# Fitting a minibinder to an arginine-rich site on a nitroreductase domain

A tryptophan on an exposed β-strand marks this site, with hydrophobic neighbours beside it and arginines all around. The target is a nitroreductase domain-containing protein from Streptosporangiales, and the binder has 63 residues. All structures and outcomes here are model predictions, so experiments might show something different.

Target sequence: MSPTLVSADLGVRRLLFAAGQAPSVYNTQPWRFHVVPGRRIELLADPDRRLRVADPRGRSMMVSCGAALFNLRLAVRYVGRRPIVWLLPDPAEHPLLMAAVRTADGRPVRGENRELYELIPVRRTSREPFSDRPVPPSVLGDLRIAASREGASLVPLDAEGVAEMLDHVALAEDELSRDHDYQAELAAWTMPGARFDGVPAYAHGPRPVRDPAPVRDFGRHERDARFEEHPQLVVLTTQGDRPIDWLRAGQALQRVLLTATRHGLSASFLNQPLDLRDMRRRRDPHHRRGHAQMIIRLGYGPQVPGSPRRPASELERQDA

Starting binder: MRLRLTVEEALETIEWLFEKFGDDDDYDDGVQLEPVDDDDDPSRPPTLVIYVNERQAEALKAR

This is the structural model for those sequences.
């Protein structure tokens, strides 16, 4: 093995490391990468990490893969290359192949692409209480632009919309609490122990002292707390609800989250109604407003530890 | 934004975008492509959808 081949491998591992820092449903990290040296990096969905109960269509898996793809695009720019991304290159023959990324010559990275890349290790999902400090309209505007740049829409909810959404979340949580297969699947990704995936106990957040509350109940809370009185929710939507829409929604999600991180915002998700929609195969009734892909809670909260991530050695696909 | 192009048109468009934005300090997101399912008619050139951002779309309109 020549030293040059090792150096080339280290360059690629930097790209894959950045991609693997992306958020994912239940921190499942449902991606693998196949490196074709000197030609391309292939991002594959990992079906062994799909939530069989909560995500029967693979929508959340593909949104998760889209977030990893966005990080991969940023990493390519950061090393001075331009990403050329083929989305869903061959769904008939290679349904797990989410994207193929080639590169072209580029300039040294500057501006927003540099800033967002450098925020990848800073971004966290926080399930702590947030303050009632309002997100400024200019910051919400920046988040909407970030979503639009990736082909999605971000819809802030007003006070009535927030109240209505929290009622939907509570109803979905109540139904899901009685679904034994759903609860077993959730438990499998939230159990304590040394692991590089899932949602560890320190990331569960406190139990709310009143309902409805802007949090998911993981069932294992070591403390109680009062959550913000005026939760701030935004909905990430797409015009269609096909695999291409899910993948692009994931890229939009990550751009929004990194832009929020740049503004010092904390974020978490309230996707229980979307999980229930997917489990029951319901269609969205509001097609003019798009299909909801993520329900995002924004605010100002304390700094939190990062969730675990798989080592780089597990990210690369092993060929047979 | 989505542009449906033949493969030849897509390659020309990608090259133009890279030349146009090659010296732009403010922005360079690259390009994204999606193959189009229209392969039942071999007399037609193959087509792609190219996804462009707002700055790229405005530059192409001004082209």
């Amino acid at each position: 093995m020549s030293p040059t081949l090792v150096s080339a491998d280290l360059g690629v591992r930097r790209l894959l490391f950045a991609a693997g820092q992306a958020p994912s449903v239940y921190n499942t990290q449902p991606w693998r990468f196949h490196v074709v040296p000197g030609r391309r990096i292939e991002l594959l969905a990992d079906p062994d990490r799909r939530l069989r109960v909560a995500d029967p269509r693979g929508r959340s898996m593909m949104v998760s893969c889209g977030a990893a793809l966005f990080n991969l695009r940023l990493a390519v720019r950061y090393v001075g290359r331009r990403p050329i991304v083929w989305l869903l290159p061959d769904p008939a023959e290679h349904p797990l192949l989410m994207a193929a990324v080639r590169t072209a010559d580029g300039r040294p990275v500057r501006g927003e692409n540099r800033e967002l890349y450098e925020l990848i290790p800073v971004r966290r999902t926080s399930r702590e209480p947030f303050s009632d400090r309002p997100v400024p309209p200019s910051v919400l505007g920046d988040l909407r632009i970030a979503a639009s740049r990736e082909g999605a829409s971000l819809v802030p909810l007003d006070a009535e919309g927030v109240a209505e959404m929290l009622d939907h979340v509570a109803l979905a949580e109540d139904e899901l609490s009685r679904d034994h297969d759903y609860q077993a699947e959730l438990a499998a990704w939230t159990m304590p122990g040394a692991r590089f995936d899932g949602v560890p106990a320190y990331a569960h957040g406190p139990r709310p002292v009143r309902d409805p509350a802007p949090v998911r109940d993981f069932g294992r809370h070591e403390r109680d707390a009062r959550f913000e009185e005026h939760p701030q929710l935004v909905v990430l939507t797409t015009q269609g609800d096909r695999p291409i829409d899910w993948l692009r929604a994931g890229q939009a999600l990550q751009r929004v989250l990194l832009t929020a991180t740049r503004h010092g915002l904390s974020a978490s998700f309230l996707n229980q109604p979307l999980d229930l929609r997917d489990m029951r195969r319901r269609r969205d009734p509001h097609h003019r407003r798009g299909h909801a892909q993520m329900i995002i809670r924004l605010g100002y909260g304390p700094q939190v530890p990062g969730s675990p991530r798989r080592p780089a050695s597990e990210l690369e696909r092993q060929d047979a | 934004m989505r542009l449906r192009l033949t493969v030849e048109e897509a390659l020309e468009t990608i090259e133009w975008l890279f030349e146009k934005f090659g010296d732009d300090d403010d922005y360079d997101d690259g390009v994204q492509l999606e193959p189009v399912d229209d392969d039942d008619d071999p007399s037609r050139p193959p087509t792609l959808v190219i996804y462009v951002n707002e700055r790229q779309a405005e530059a192409l309109k001004a082209r």

The binder's second strand pairs with the target's strand through backbone hydrogen bonds from V31 and L33. Binder F18 reaches in from the first helix, and an acidic loop faces the arginines. Each round mutates the parent sequence, meaning the best binder so far.

## Round 1: D24T

What happens when D24T removes a charge from the acidic loop?

Result: The design ranks about the same, and the parent sequence stays. Aspartate only grazes target R107 and threonine has no lasting contact, suggesting that this position contributes little.

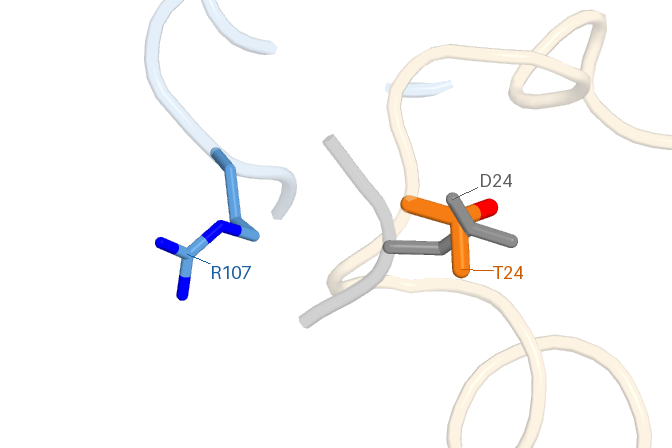
D24T near target R107, with the old side chain gray, the new one orange and target residues blue. The close-ups each come from a single predicted structure, whose polar contacts are dashed; the text counts only contacts that most of the models share.

## Round 2: F18L and D28E

How does the binder fare with F18L in the helix and D28E in the loop?

Result: It is predicted to bind more weakly. Phenylalanine touches target R82 and I84, whereas leucine keeps only I84. The longer acid at 28 switches its salt bridge from target R82 to R77 and loses a backbone hydrogen bond to N113. Both mutations give up R82, so either could be responsible.

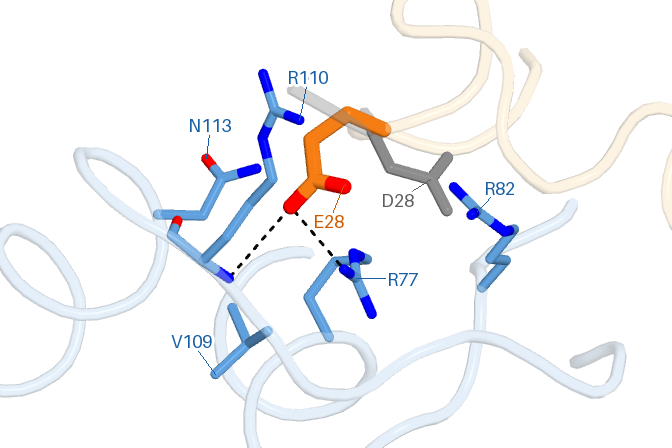
D28E with target R77, R82 and N113.

## Round 3: F18V and N53D

What follows from pairing F18V with the loop mutation N53D?

Result: The pair ranks far lower. Valine retains target R82 but misses I84, and binder V31, P35 and Y51 lose contact with target I84, W86 and L87, respectively. Position 53 has no stable contact in either form, which points toward F18V, though an indirect effect of N53D remains possible.

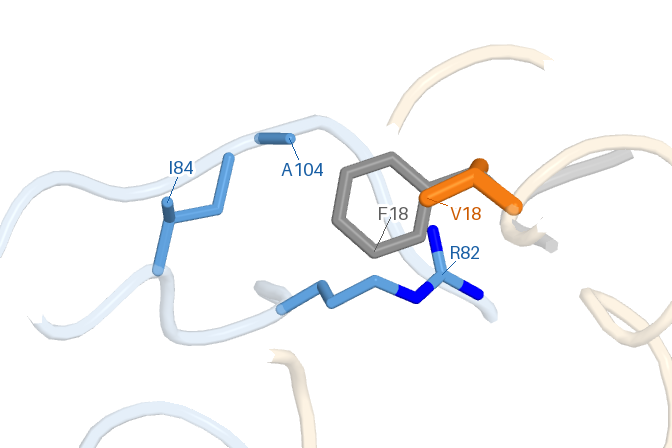
F18V with target R82, I84 and A104.

## Round 4: F18R and L33I

What do a positive charge from F18R and a β-branched strand residue from L33I do together?

Result: They are predicted to destabilize the complex greatly. In the parent sequence, F18 rests against target R82 and I84, and L33 against target W86. The variant cannot be placed reliably, so its contacts are unknown. Repulsion from target R82 is plausible, but neither mutation is isolated.

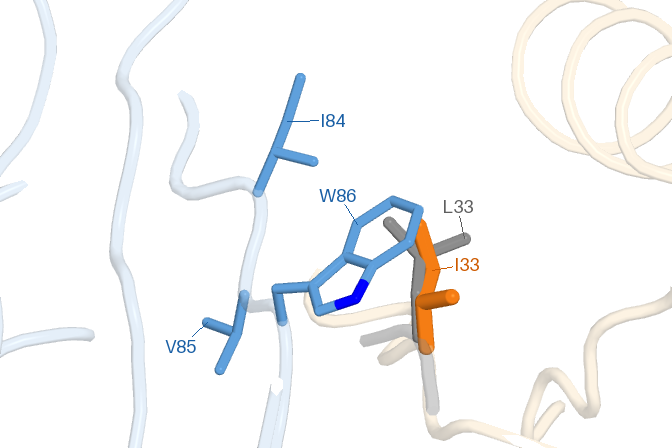
L33I with target I84, V85 and W86.

## Round 5: L33A

How does trimming the strand residue with L33A affect binding?

Result: Binding is predicted to be weaker. Alanine keeps the backbone hydrogen bonds to target V85 and L87 and still touches W86, but binder V31 parts from target I84. Leucine's bulk probably supports close packing along the paired strands.

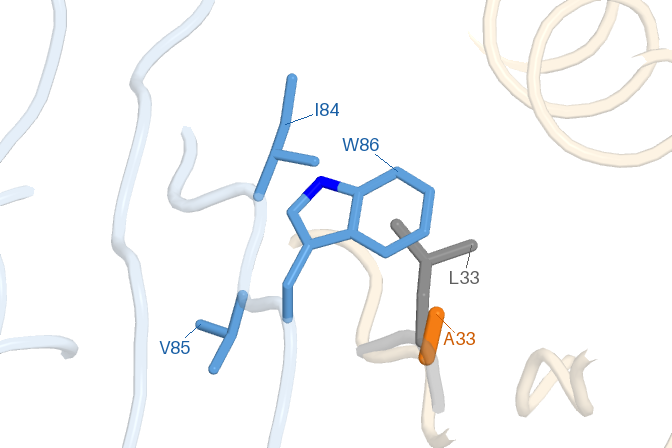
L33A beside target I84, V85 and W86.

## Round 6: F18L and L33A

What if F18L accompanies L33A?

Result: The design ranks far lower than the parent sequence. No dependable bound arrangement emerges to show what becomes of the contacts with target R82, I84 and W86. The drop exceeds that of L33A alone, suggesting that replacing the phenylalanine adds a cost.

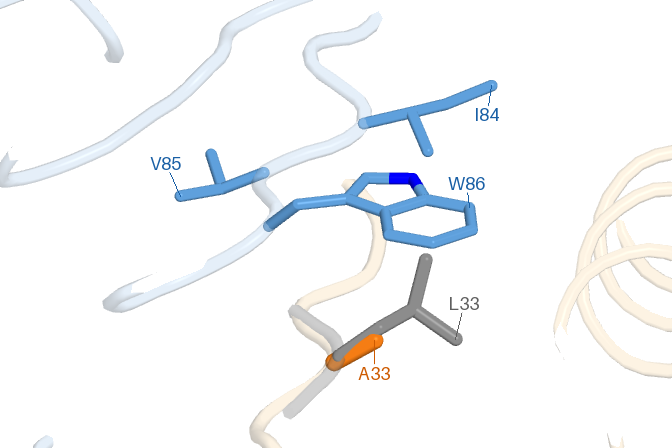
L33A in the double mutant, with target I84, V85 and W86.

## Round 7: G22D and Q32M

Where do G22D in the loop and Q32M in the strand leave the design?

Result: Its rank is essentially unchanged, and neither mutation is kept. Aspartate replaces glycine's backbone hydrogen bond to target R107 with salt bridges to R82 and R107. Methionine lies against target V85 and L87 as glutamine does, but lacks its hydrogen bond to Q251. Gains and losses may cancel.

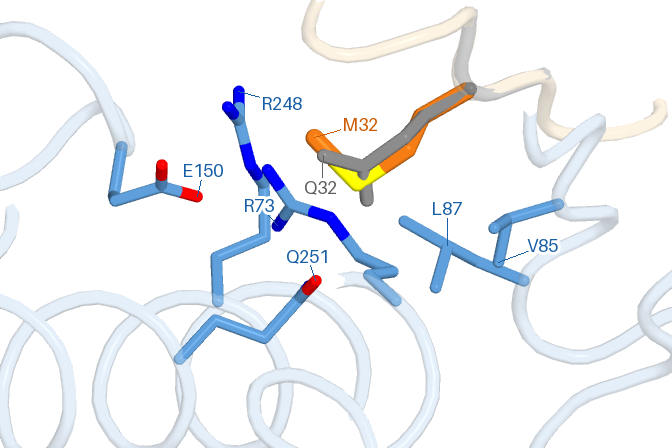
Q32M with target V85, L87 and Q251.

## Round 8: F18L and D25P

What comes of combining F18L with a loop proline, D25P?

Result: The combination is predicted to destabilize the complex. Leucine only brushes target R82, I84 and A104. Proline gives up aspartate's salt bridges to target R107 and R110 without finding a steady partner. Either loss could explain the decline.

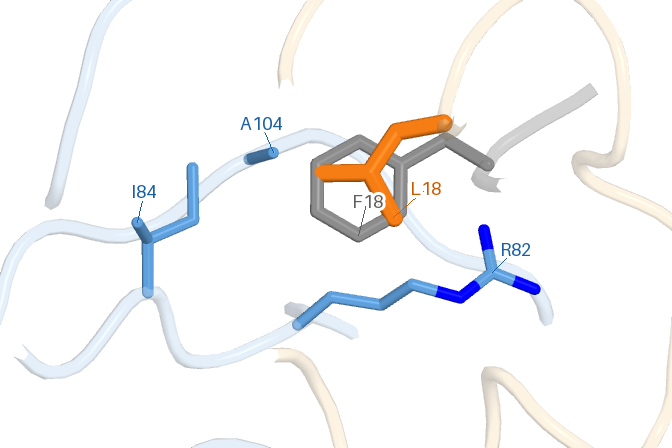
F18L with target R82, I84 and A104.

## Round 9: G22Y

How does the loop respond to an aromatic ring from G22Y?

Result: The binder is predicted to bind more tightly, and G22Y enters the parent sequence. Glycine's backbone hydrogen bond to target R107 gives way to tyrosine lying against that arginine, a pairing that can offer cation–π attraction. Binder D26 also gains a hydrogen bond to the backbone of target E112, and binder Y27 meets target R149, so some benefit may come from the loop resettling.

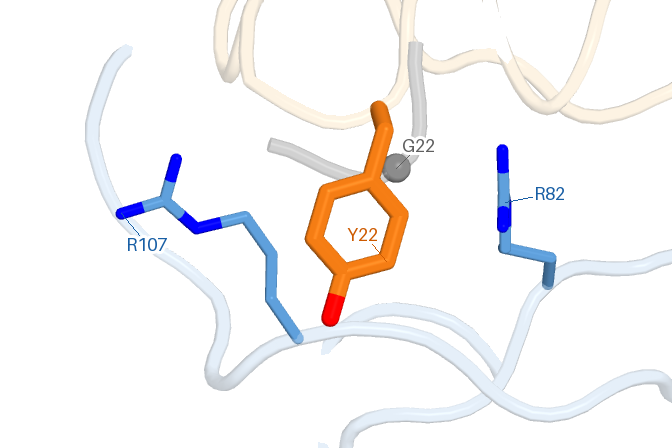
G22Y with target R82 and R107.

## Round 10: Y51F

What happens when Y51F removes a hydroxyl from the third strand?

Result: The design ranks lower. The ring keeps target R248 but leaves L87 for E150 and G151, while the binder's loop loses contacts with target R107 and R82. No hydrogen bond from the hydroxyl to the target is evident, so the contacts do not fully explain the preference.

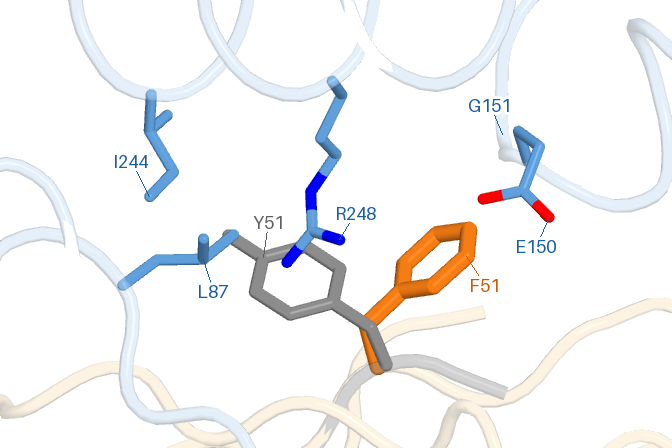
Y51F with target L87, E150, G151 and R248.

## Round 11: D25P and Y27H

With Y22 present, what do the loop mutations D25P and Y27H do?

Result: They are predicted to stabilize the complex, and both are carried forward. Proline gives up the salt bridge to target R107 but nestles against R107, P108 and V109, with a backbone hydrogen bond to R77. Histidine loses tyrosine's contact with target R149. Between them, binder D26 gains hydrogen bonds to the backbone of target R110 and G111.

Proline may hold the loop in a shape that fits, although the credit belongs to the pair. It has no such contacts in round 8, so context seems to matter.

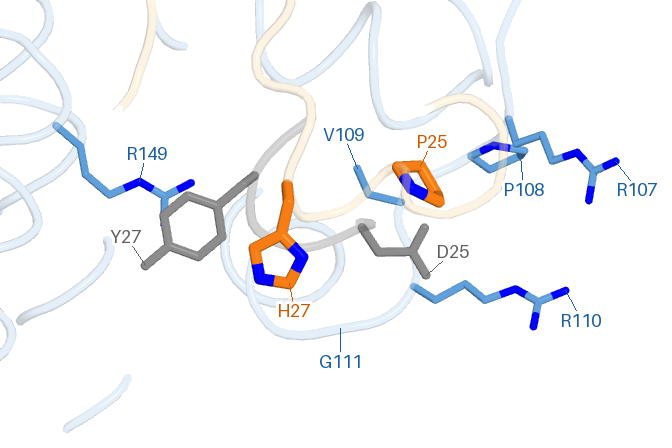
D25P and Y27H with target R107 through G111 and R149.

## Round 12: L33G

What is the effect of removing the strand side chain with L33G?

Result: The binder is predicted to bind much more weakly. The backbone bonds to target V85 and L87 survive, but contact with W86 disappears. The binder shifts, and its P25 leaves target R107 and P108. Lost packing and glycine's flexibility probably both contribute.

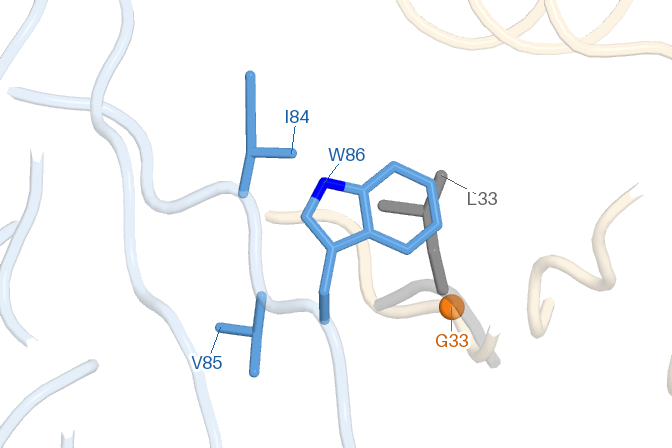
L33G with target I84, V85 and W86.

## Round 13: D26A and D29N

How does neutralizing two loop acids with D26A and D29N turn out?

Result: The design ranks far lower. In the parent sequence, D26 hydrogen-bonds to the backbone of target R110 and G111, while binder D29 forms salt bridges with target R77, R149 and R255. Alanine lacks the hydrogen-bond acceptors and asparagine the charge, which likely outweighs any relief of repulsion from target E150. The variant's placement is too uncertain to confirm this.

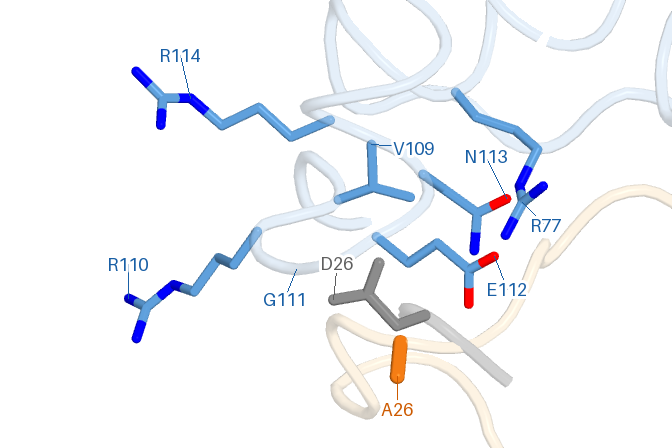
D26A overlaid on the parent sequence's pose, with target R110, G111 and N113.

## Round 14: E34Q

What does neutralizing a strand acid with E34Q do?

Result: Tighter binding is predicted, and E34Q is kept. Glutamine stays against target I244 but loses the salt bridge to R248. Elsewhere, binder Y51 gains contact with target L87, and the backbone of binder D26 bonds to target R149. A neutral amide may be cheaper to bury beside isoleucine, though the contacts do not settle the cause.

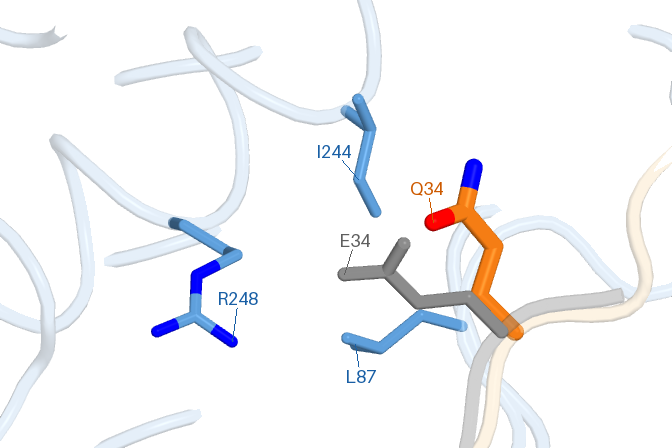
E34Q with target L87, I244 and R248.

## Round 15: L33A

How does L33A fare in the current parent sequence?

Result: It is predicted to destabilize the complex greatly. Alanine again retains the backbone bonds and touches target W86, while binder V31 loses target I84. This time binder P25 and D26 also lose packing against target P108 and R110, suggesting that leucine helps seat the loop too.

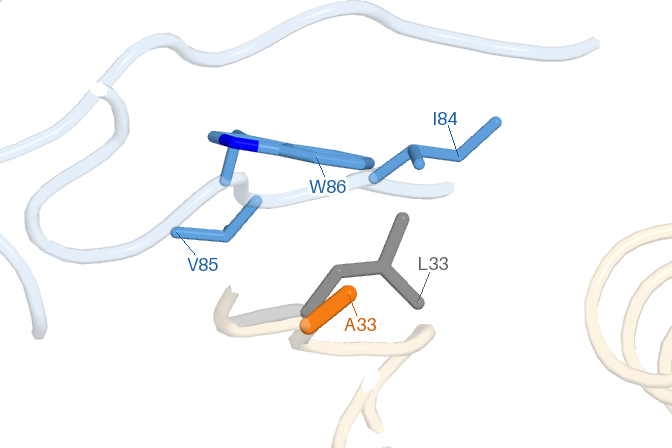
L33A alongside target I84, V85 and W86.

## The final design

The best design comes from round 14 and carries G22Y, D25P, Y27H and E34Q. It ranks far higher than the starting binder, and its interface is predicted with confidence.

Final binder: MRLRLTVEEALETIEWLFEKFYDDPDHDDGVQLQPVDDDDDPSRPPTLVIYVNERQAEALKAR

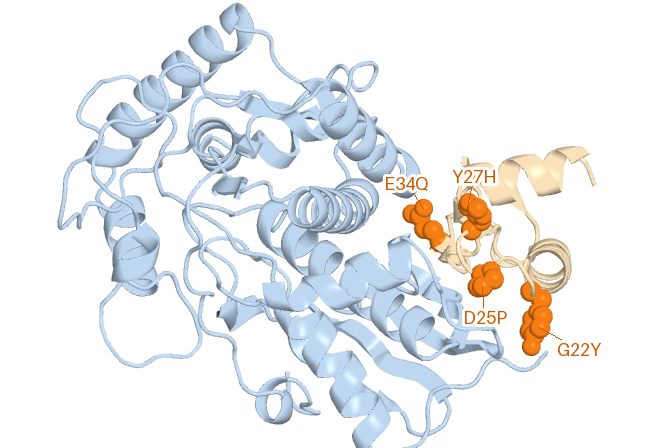
The final complex, with the target pale blue, the binder pale orange and side chains that differ from the start as orange spheres.

## What this target wants

The predictions favor a binder strand whose V31 and L33 pair with the backbone of target P83, V85 and L87. Position 33 does best with leucine against target W86, and position 34 prefers glutamine to glutamate. On the neighbouring strand, position 51 prefers tyrosine to phenylalanine. Phenylalanine at 18 appears to suit target R82 and I84, although it is only ever replaced alongside another mutation.

In the binder's loop, the predictions favor shape as well as charge: tyrosine at 22 against target R107, proline at 25 (introduced with H27) along the target's loop, and aspartates at 26, 28 and 29 to meet its backbone and arginines. Support for those aspartates also comes from paired mutations. The changes to avoid are shrinking L33, giving up the ring at 18, dropping the hydroxyl at 51, and neutralizing D26 and D29 together.